Fitting an antibody to an acidic, partly oily surface

This site on a DUF3006 domain-containing protein mixes exposed hydrophobic side chains with carboxylates. Covering the former releases ordered water, while covering the latter costs their hydration, and an antibody Fv must strike a balance. All structures and binding outcomes here are predictions, with no measurements behind them.

The target sequence: MEIKVGQYYALESTEEGSTEVNIIKILPNKPNMLDVFVCTETLYIKDGQVCDLYTNDWVKDSIQREATESEIQLFKNTREKMSDLKSYGELVSSE

The starting Fv: VH: EVQLVQSGAEVKKPGSSVKVSCKASGGTFSYSVISWVRQAPGQGLEWMGGIFLYLGRINYAQKFQGRVTITADESTSTAYMELSSLRSEDTAVYYCARIELTDDGYQPASWGQGTLVTVSS VL: NFMLTQPHSVSESPGKTVTISCTRSSGKISHYLVYWYQQRPGSAPTTVIYRNDKRPSGVPDRFSGSIDSSSNSASLTISGLKTEDEADYYCQSLRIDYVYSVFGGGTKLTVL

Predicted complex (target, then binder):
């Protein structure tokens, strides 16, 4: 599967009866990053509940599939909501 | 060659805590997953948890959730495992194991020499 | 919750082939990496197979690993069995980027 910047993908796992889904948007890689990694914005979902939206790197080989249209929409809606909260709460971003 | 050197054996009383260290040499420490695995006398290997510094990720086996704390210090290339509220059934050899990620992908696991923790009154 | 099941023991004669199974009870084994470890008495484990079917440098090519999705299992195969292969063998199923792992119960290999 070819991984493209700006496109959406997914990683899923089920462990001990708990299901985790990560919907990721591919970002441009950082300088000197190993080619086996990808920079992403990640929407973390546990047992059907959105838990977080944050910047995270993944190993390329862990990406299982393209995101569905509904997953992409959920990602975008969550980002919009988080942007509103950041503006209200005056969050400090660090990387 | 990647090497993992663990801290020495410890004798602990029930209810206390133990902190085992694992110093890595070779490779890039942050590109590694460090796992903690224990083996009670005559028993099999039991995964306790691990840390992947590059991804900022720590996870624990459900059995140890709330009693184990795993940390790492990139500046010294050292991982730590602390197990609290010790009981006699926690008597085991505690191993650290390292899987490094390179441009060739995940590498074979390297293992520390093991640290015997004995819990006795 | 026995996530990975291995036979408790296996035995075979020198020169023959043995296969040790490792069956995952939930989740698809193809969604994980599988590592195999050899452990001799009094020693730390050593890797004999990594990433399902790869051999580390120094491991003889008579050691091989495989995945069977239909039985949801991994296998370690040792051909040309030698007396020094007598050891305990563990499979591990893992997702490294999630930092999640489970070990099989181990298999004692006896070389008669």
């Amino acid at each position: 599967m070819e991984i493209k910047v700006g496109q959406y993908y997914a990683l899923e796992s089920t462990e001990e009866g708990s299901t985790e889904v990560n919907i990721i948007k591919i970002l441009p890689n950082k300088p000197n990053m190993l080619d086996v990694f990808v920079c992403t914005e990640t929407l973390y979902i546990k047992d059907g509940q959105v838990c977080d939206l944050y910047t995270n790197d993944w190993v390329k080989d862990s990406i299982q599939r393209e995101a569905t249209e509904s997953e992409i929409q959920l990602f975008k809606n969550t980002r919009e909501k988080m942007s509103d909260l950041k503006s209200y709460g005056e969050l400090v971003s660090s990387e | 060659e990647v090497q993992l050197v663990q801290s020495g054996a410890e004798v602990k009383k029930p209810g206390s805590s133990v902190k085992v260290s694992c110093k890595a040499s070779g490779g890039t420490f942050s590109y590694s997953v460090i796992s903690w695995v224990r083996q009670a006398p005559g028993q099999g290997l039991e995964w306790m948890g691990g840390i992947f510094l590059y991804l900022g990720r720590i996870n624990y086996a459900q059995k140890f959730q709330g009693r184990v704390t795993i940390t790492a210090d990139e500046s010294t290339s050292t991982a730590y495992m602390e197990l609290s509220s010790l009981r006699s059934e926690d008597t085991a050899v505690y191993y650290c194991a390292r899987i490094e990620l390179t441009d060739d992908g995940y590498q074979p696991a390297s293992w520390g020499q093991g640290t015997l923790v004995t819990v006795s009154s | 919750n026995f996530m990975l099941t291995q036979p408790h023991s296996v035995s075979e004669s020198p020169g023959k082939t043995v296969t040790i199974s490792c069956t995952r009870s939930s989740g698809k084994i193809s969604h994980y990496l599988v590592y195999w470890y050899q452990q001799r008495p009094g020693s730390a484990p050593t890797t004999v197979i990594y990433r399902n079917d790869k051999r580390p440098s120094g491991v003889p090519d008579r050691f091989s690993g495989s995945i069977d999705s239909s039985s949801n299992s991994a296998s370690l195969t040792i051909s040309g069995l030698k007396t020094e292969d007598e050891a305990d063998y563990y499979c591990q199923s893992l997702r490294i980027d999630y930092v999640y792992s489970v070990f099989g119960g181990g298999t004692k290999l006896t070389v008669l």

HC and LC mark the binder's heavy and light chains, and each chain is numbered sequentially. At the start, HC Y31, F52, Y54 and L101 gather around target F37, while LC R24, Y32 and Y100 meet target E15. Each candidate is built on, and compared with, the best design so far, called the parent.

Due to Y to V at HC position 106, the predicted interaction is reinforced. In CDR-H3, tyrosine rests on target V59, whereas valine lies against target D61 and makes a backbone hydrogen bond with it. LC H31 gains contacts with target E12 and Q64, and LC I96 takes up V59, although HC Y54 loses its hydrogen bond to target D57. The smaller residue may let the loops settle closer. This candidate becomes the parent.

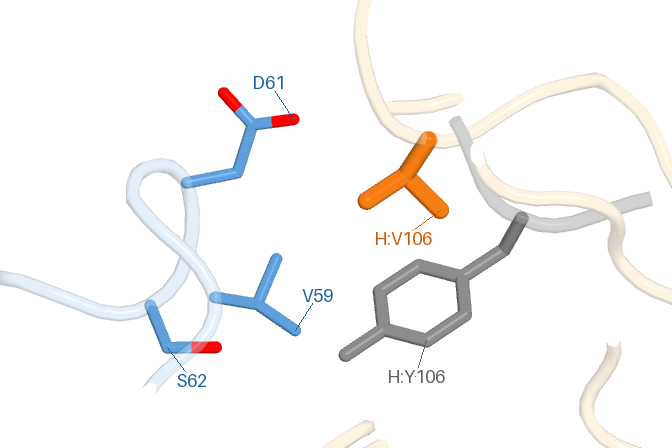
Y to V at HC position 106, with the old side chain gray, the new one orange, and target V59, D61 and S62 blue. Each close-up shows one of several predicted models, with close polar atoms joined by dashes; the text counts only contacts that most of the models share.

With S to N at LC position 26 and R to N at LC position 95 in place, the binder is predicted to outbind the parent. Position 26, in CDR-L1, only grazes the target either way. In CDR-L3, arginine's hydrogen bonds to target S13 and the E12 backbone give way to asparagine's bond to E15. LC Y32 gains contact with target S13, and LC R24 loses its salt bridge to E15. A compact amide may suit this polar strand, but neither swap is tested alone. Both carry forward.

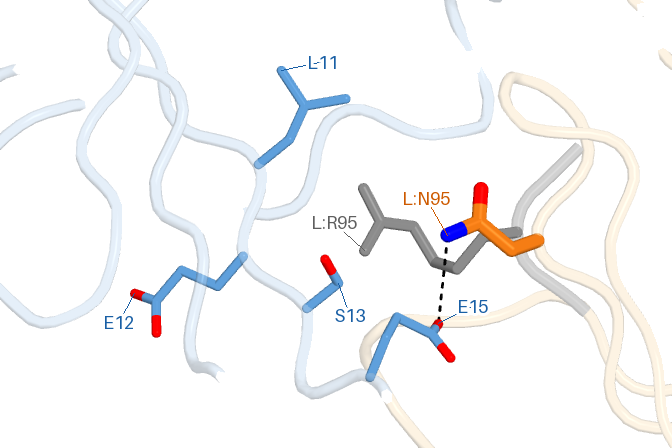
R to N at LC position 95, beside target L11, E12, S13 and E15.

D to F at HC position 103 is evaluated for its effect on binding, and the prediction is unfavorable. This CDR-H3 aspartate hydrogen-bonds to the backbone of target D35. A phenyl ring cannot, and it merely brushes target L34. LC Y32 and N95 also lose hydrogen bonds, while LC N1 gains one to target E16. The parent stays.

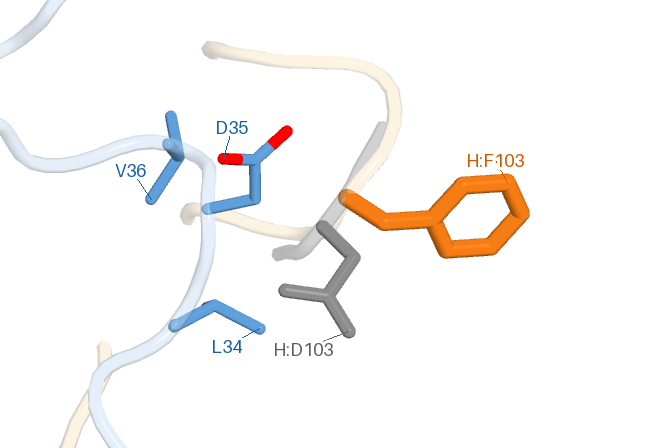
D to F at HC position 103, near target L34, D35 and V36.

Due to N to L at LC position 95 and I to T at LC position 96, the predicted interaction is severely undermined. In the parent, asparagine bonds to target E15 and isoleucine covers target V59. The candidate cannot be placed reliably, so its contacts are unknown. Plausibly, each swap mismatches its partner in polarity, though their effects cannot be separated. Neither is kept.

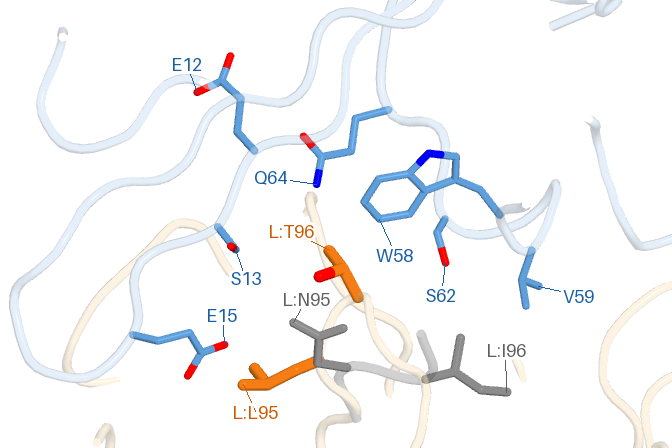
N to L at LC position 95 and I to T at LC position 96, overlaid on the parent's pose near target S13, E15, W58 and V59.

With T to S at HC position 28 in place, the binder is expected to match the parent. Neither residue at this CDR-H1 position makes lasting contact with the target, so the missing methyl group probably matters little. Threonine is retained.

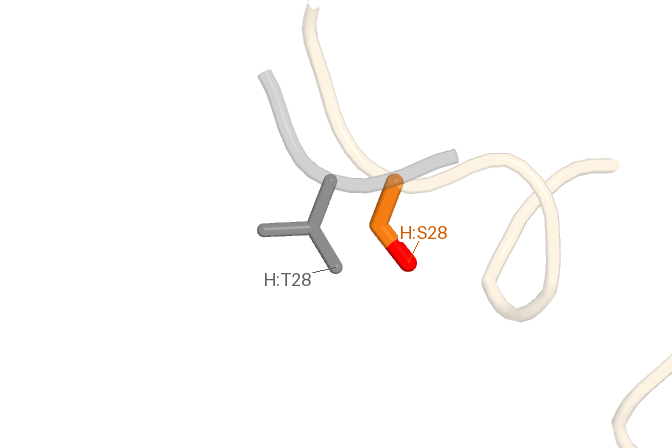
T to S at HC position 28, with no target residue close enough to draw.

L to R at HC position 101 and G to P at LC position 27 are evaluated together, and the computed call is strongly unfavorable. Leucine sits on target V36, F37 and V59, while glycine hardly reaches target T14. No dependable binding geometry emerges for the candidate. A charge on that oily patch is a likely cost, but proline could also distort CDR-L1. Both swaps are dropped.

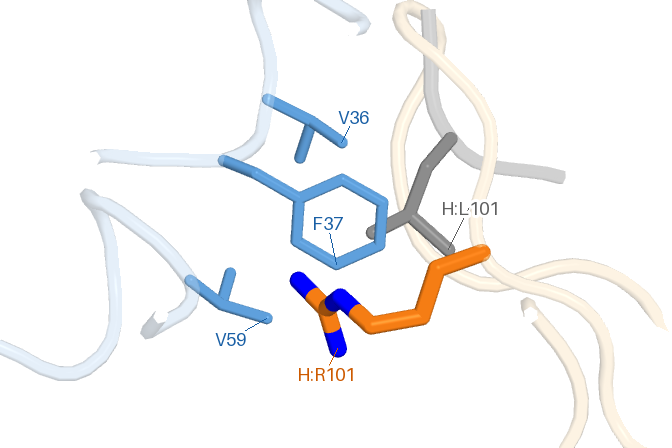
L to R at HC position 101, with target V36, F37 and V59.

After T to I at HC position 102, the predicted interaction is essentially undisturbed. Both residues only skim target L34 and V36, so the added hydrophobicity seems to find little to cover. HC D103 gains contact with target D35, to no evident benefit, and the parent stands.

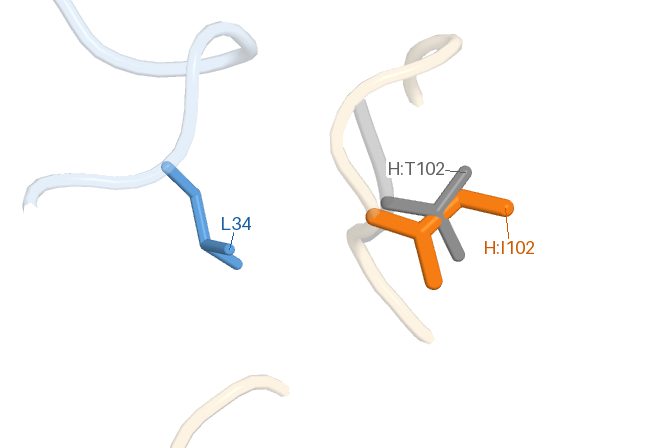
T to I at HC position 102, beside target L34.

With Y to K at LC position 98 in place, the binder is modelled as outbinding the parent. Tyrosine leans on target W58, whereas lysine forms salt bridges with target E15 and E20. LC Y32 and Y100 also settle against E15, and LC R24 bonds to the target T14 backbone. A flexible cation seems well suited to these neighboring acids. Lysine carries forward.

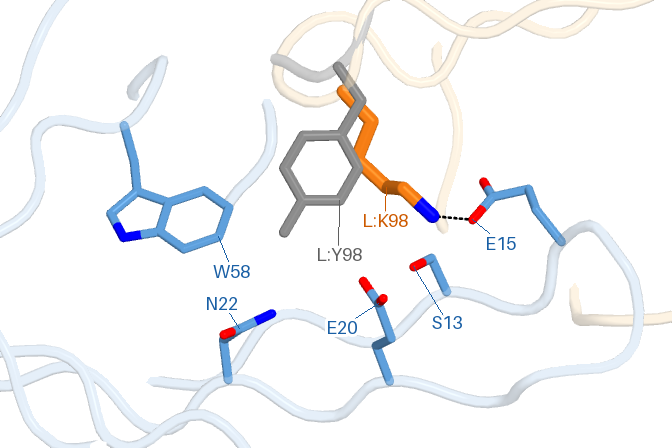
Y to K at LC position 98, among target S13, E15, E20, N22 and W58.

L to F at HC position 55 is evaluated next, and the predicted effect on binding is favorable. In CDR-H2, leucine contacts only target D57, while phenylalanine also reaches F37 and W58. The broader ring probably helps by joining these aromatic neighbors. This candidate becomes the parent.

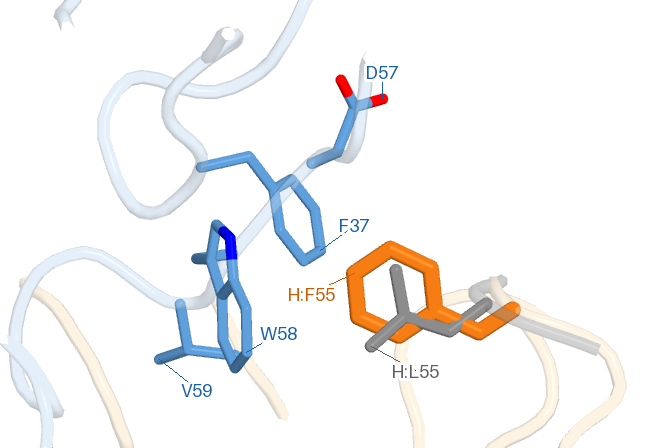
L to F at HC position 55, with target F37, D57, W58 and V59.

Due to D to P at LC position 97 and K to H at LC position 98, the computed interaction is undermined. Proline still lies against target W58 and V59 but lacks aspartate's hydrogen bonds to S62 and the V59 backbone. Histidine touches W58 and replaces the salt bridge to target E20 with a hydrogen bond. Elsewhere, contacts are both gained and lost. Either polar loss could explain the result, and neither swap is kept.

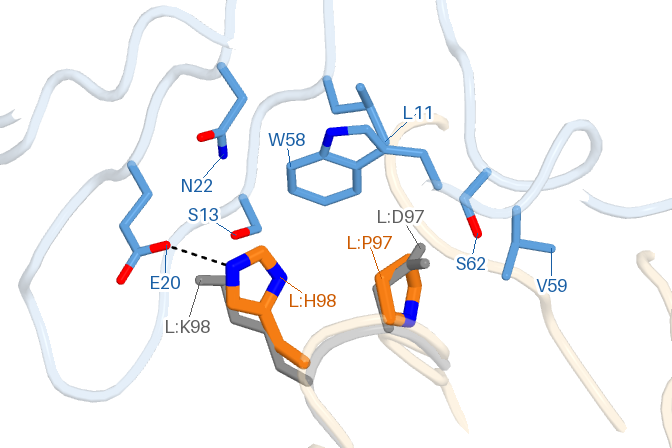
D to P at LC position 97 and K to H at LC position 98, near target E20, W58, V59 and S62.

With G to L at HC position 105 in place, the binder is predicted to underperform the parent. Leucine, like glycine, scarcely meets target V36. HC D103 rearranges its hydrogen bonds, HC V106 loses its backbone bond to target D61, and LC R51 no longer rests on that residue. Glycine may permit a loop shape that leucine disfavors, and it stays.

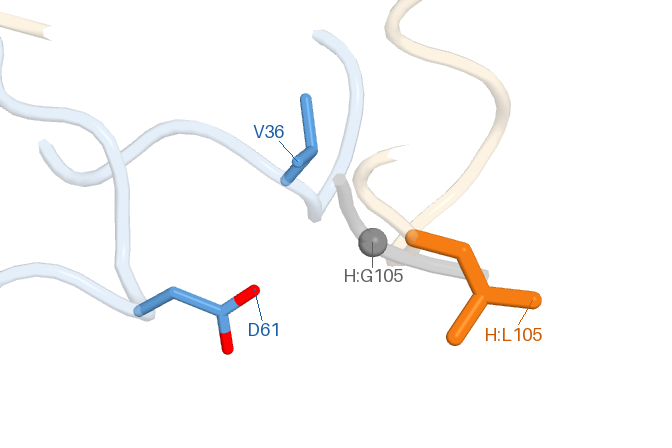
G to L at HC position 105, with target V36 and D61.

K to L at LC position 98 is evaluated alone, and the prediction is unfavorable. The salt bridge to target E20 dwindles to a glancing contact, and LC R24 loses its bond to the target T14 backbone. Together with the tyrosine and histidine results, this suggests that the position needs a dependable positive charge. Lysine remains.

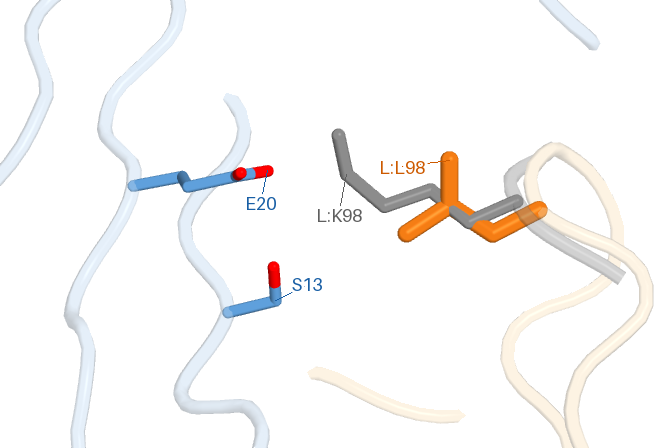
K to L at LC position 98, beside target S13 and E20.

Due to V to F at HC position 106 and H to Y at LC position 31, the modelled interaction is greatly weakened. Phenylalanine leaves target D61 for V59, as the original tyrosine did. In CDR-L1, the new tyrosine still touches target Q64 but loses histidine's contact with E12 and its hydrogen bonds to both residues. HC D103, LC R24 and LC Y32 lose hydrogen bonds too. Either swap may be responsible, and both are discarded.

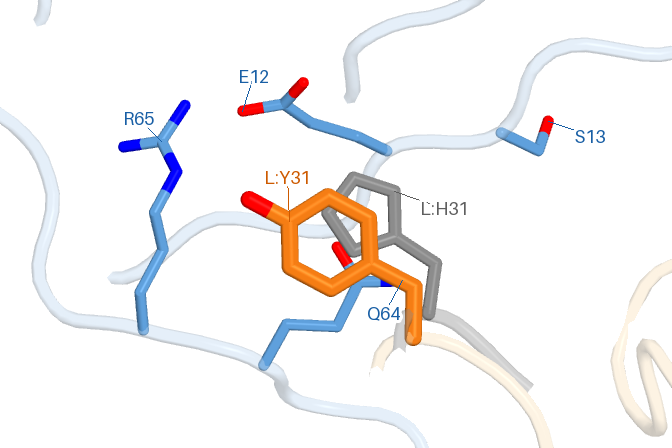
H to Y at LC position 31, near target E12, S13, Q64 and R65.

With N to Y at LC position 95 in place, the binder is expected to fall short of the parent. Asparagine here hydrogen-bonds to target S13 and E15, while tyrosine simply presses against S13. Its hydroxyl probably sits too far out to replace the amide. Asparagine is retained.

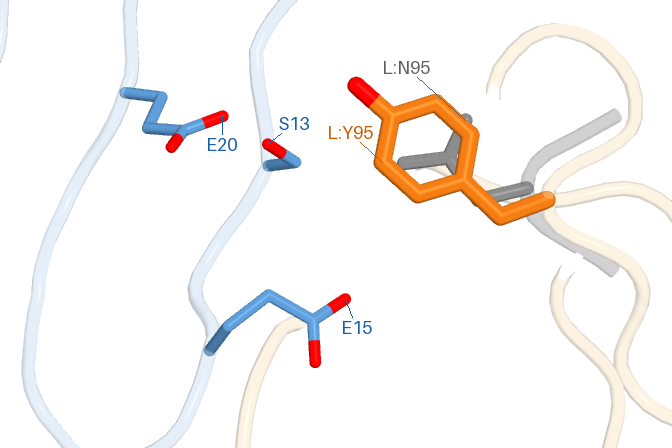
N to Y at LC position 95, with target S13, E15 and E20.

H to L at LC position 31 and D to S at LC position 97 are evaluated together, and the computed call is strongly unfavorable. Leucine keeps the contacts with target Q64 but loses E12. Serine preserves aspartate's hydrogen bonds, though not its close fit against target V59. LC Y32 loses its bond to target E15 and LC R51 its packing against D61, while HC Y54 regains a bond to target D57. Histidine's removal is a plausible but unisolated cause. The parent stays.

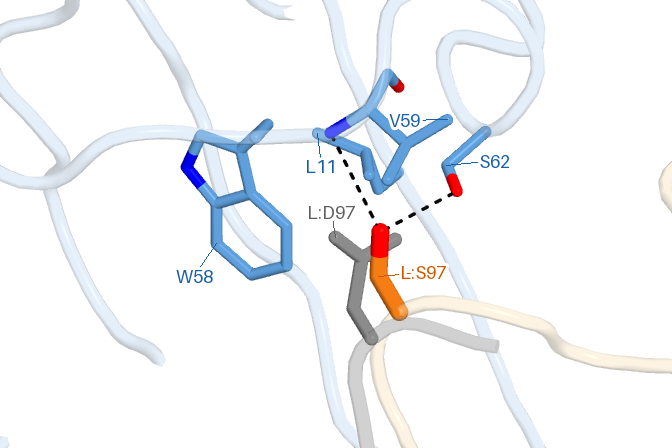
D to S at LC position 97, among target L11, W58, V59 and S62.

The best design overall carries HC F55 and V106 with LC N26, N95 and K98. It is predicted to bind far better than the start, with a confidently modelled interface.

Its sequence: VH: EVQLVQSGAEVKKPGSSVKVSCKASGGTFSYSVISWVRQAPGQGLEWMGGIFLYFGRINYAQKFQGRVTITADESTSTAYMELSSLRSEDTAVYYCARIELTDDGVQPASWGQGTLVTVSS VL: NFMLTQPHSVSESPGKTVTISCTRSNGKISHYLVYWYQQRPGSAPTTVIYRNDKRPSGVPDRFSGSIDSSSNSASLTISGLKTEDEADYYCQSLNIDKVYSVFGGGTKLTVL

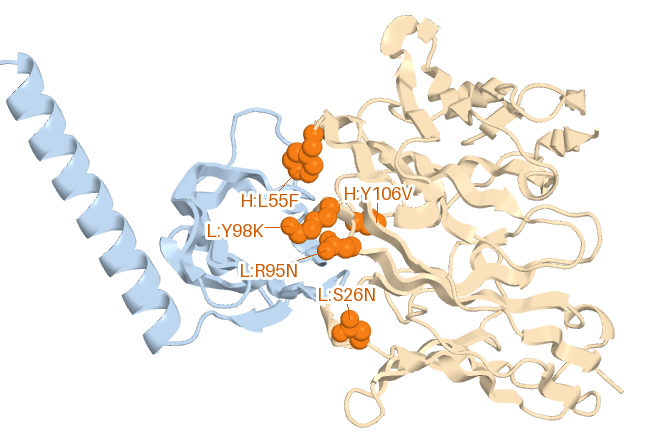
The whole final complex, with the target pale blue, the binder pale orange, and side chains that differ from the start as orange spheres.

For this target, the predictions favor hydrophobic residues over F37 and its neighbors, notably phenylalanine at HC 55 alongside the retained HC L101. Along the target's acidic stretch from E12 to E20, they favor lysine at LC 98 and a compact amide at LC 95. In CDR-H3, they prefer aspartate at HC 103, glycine at HC 105 and valine over an aromatic ring at HC 106. LC H31, I96 and D97 look worth preserving, although their evidence, like that for HC L101, comes from paired swaps. The predictions argue against placing charge on the oily patch, adding bulk near target D61, or trading hydrogen bonds and salt bridges for hydrophobic surface.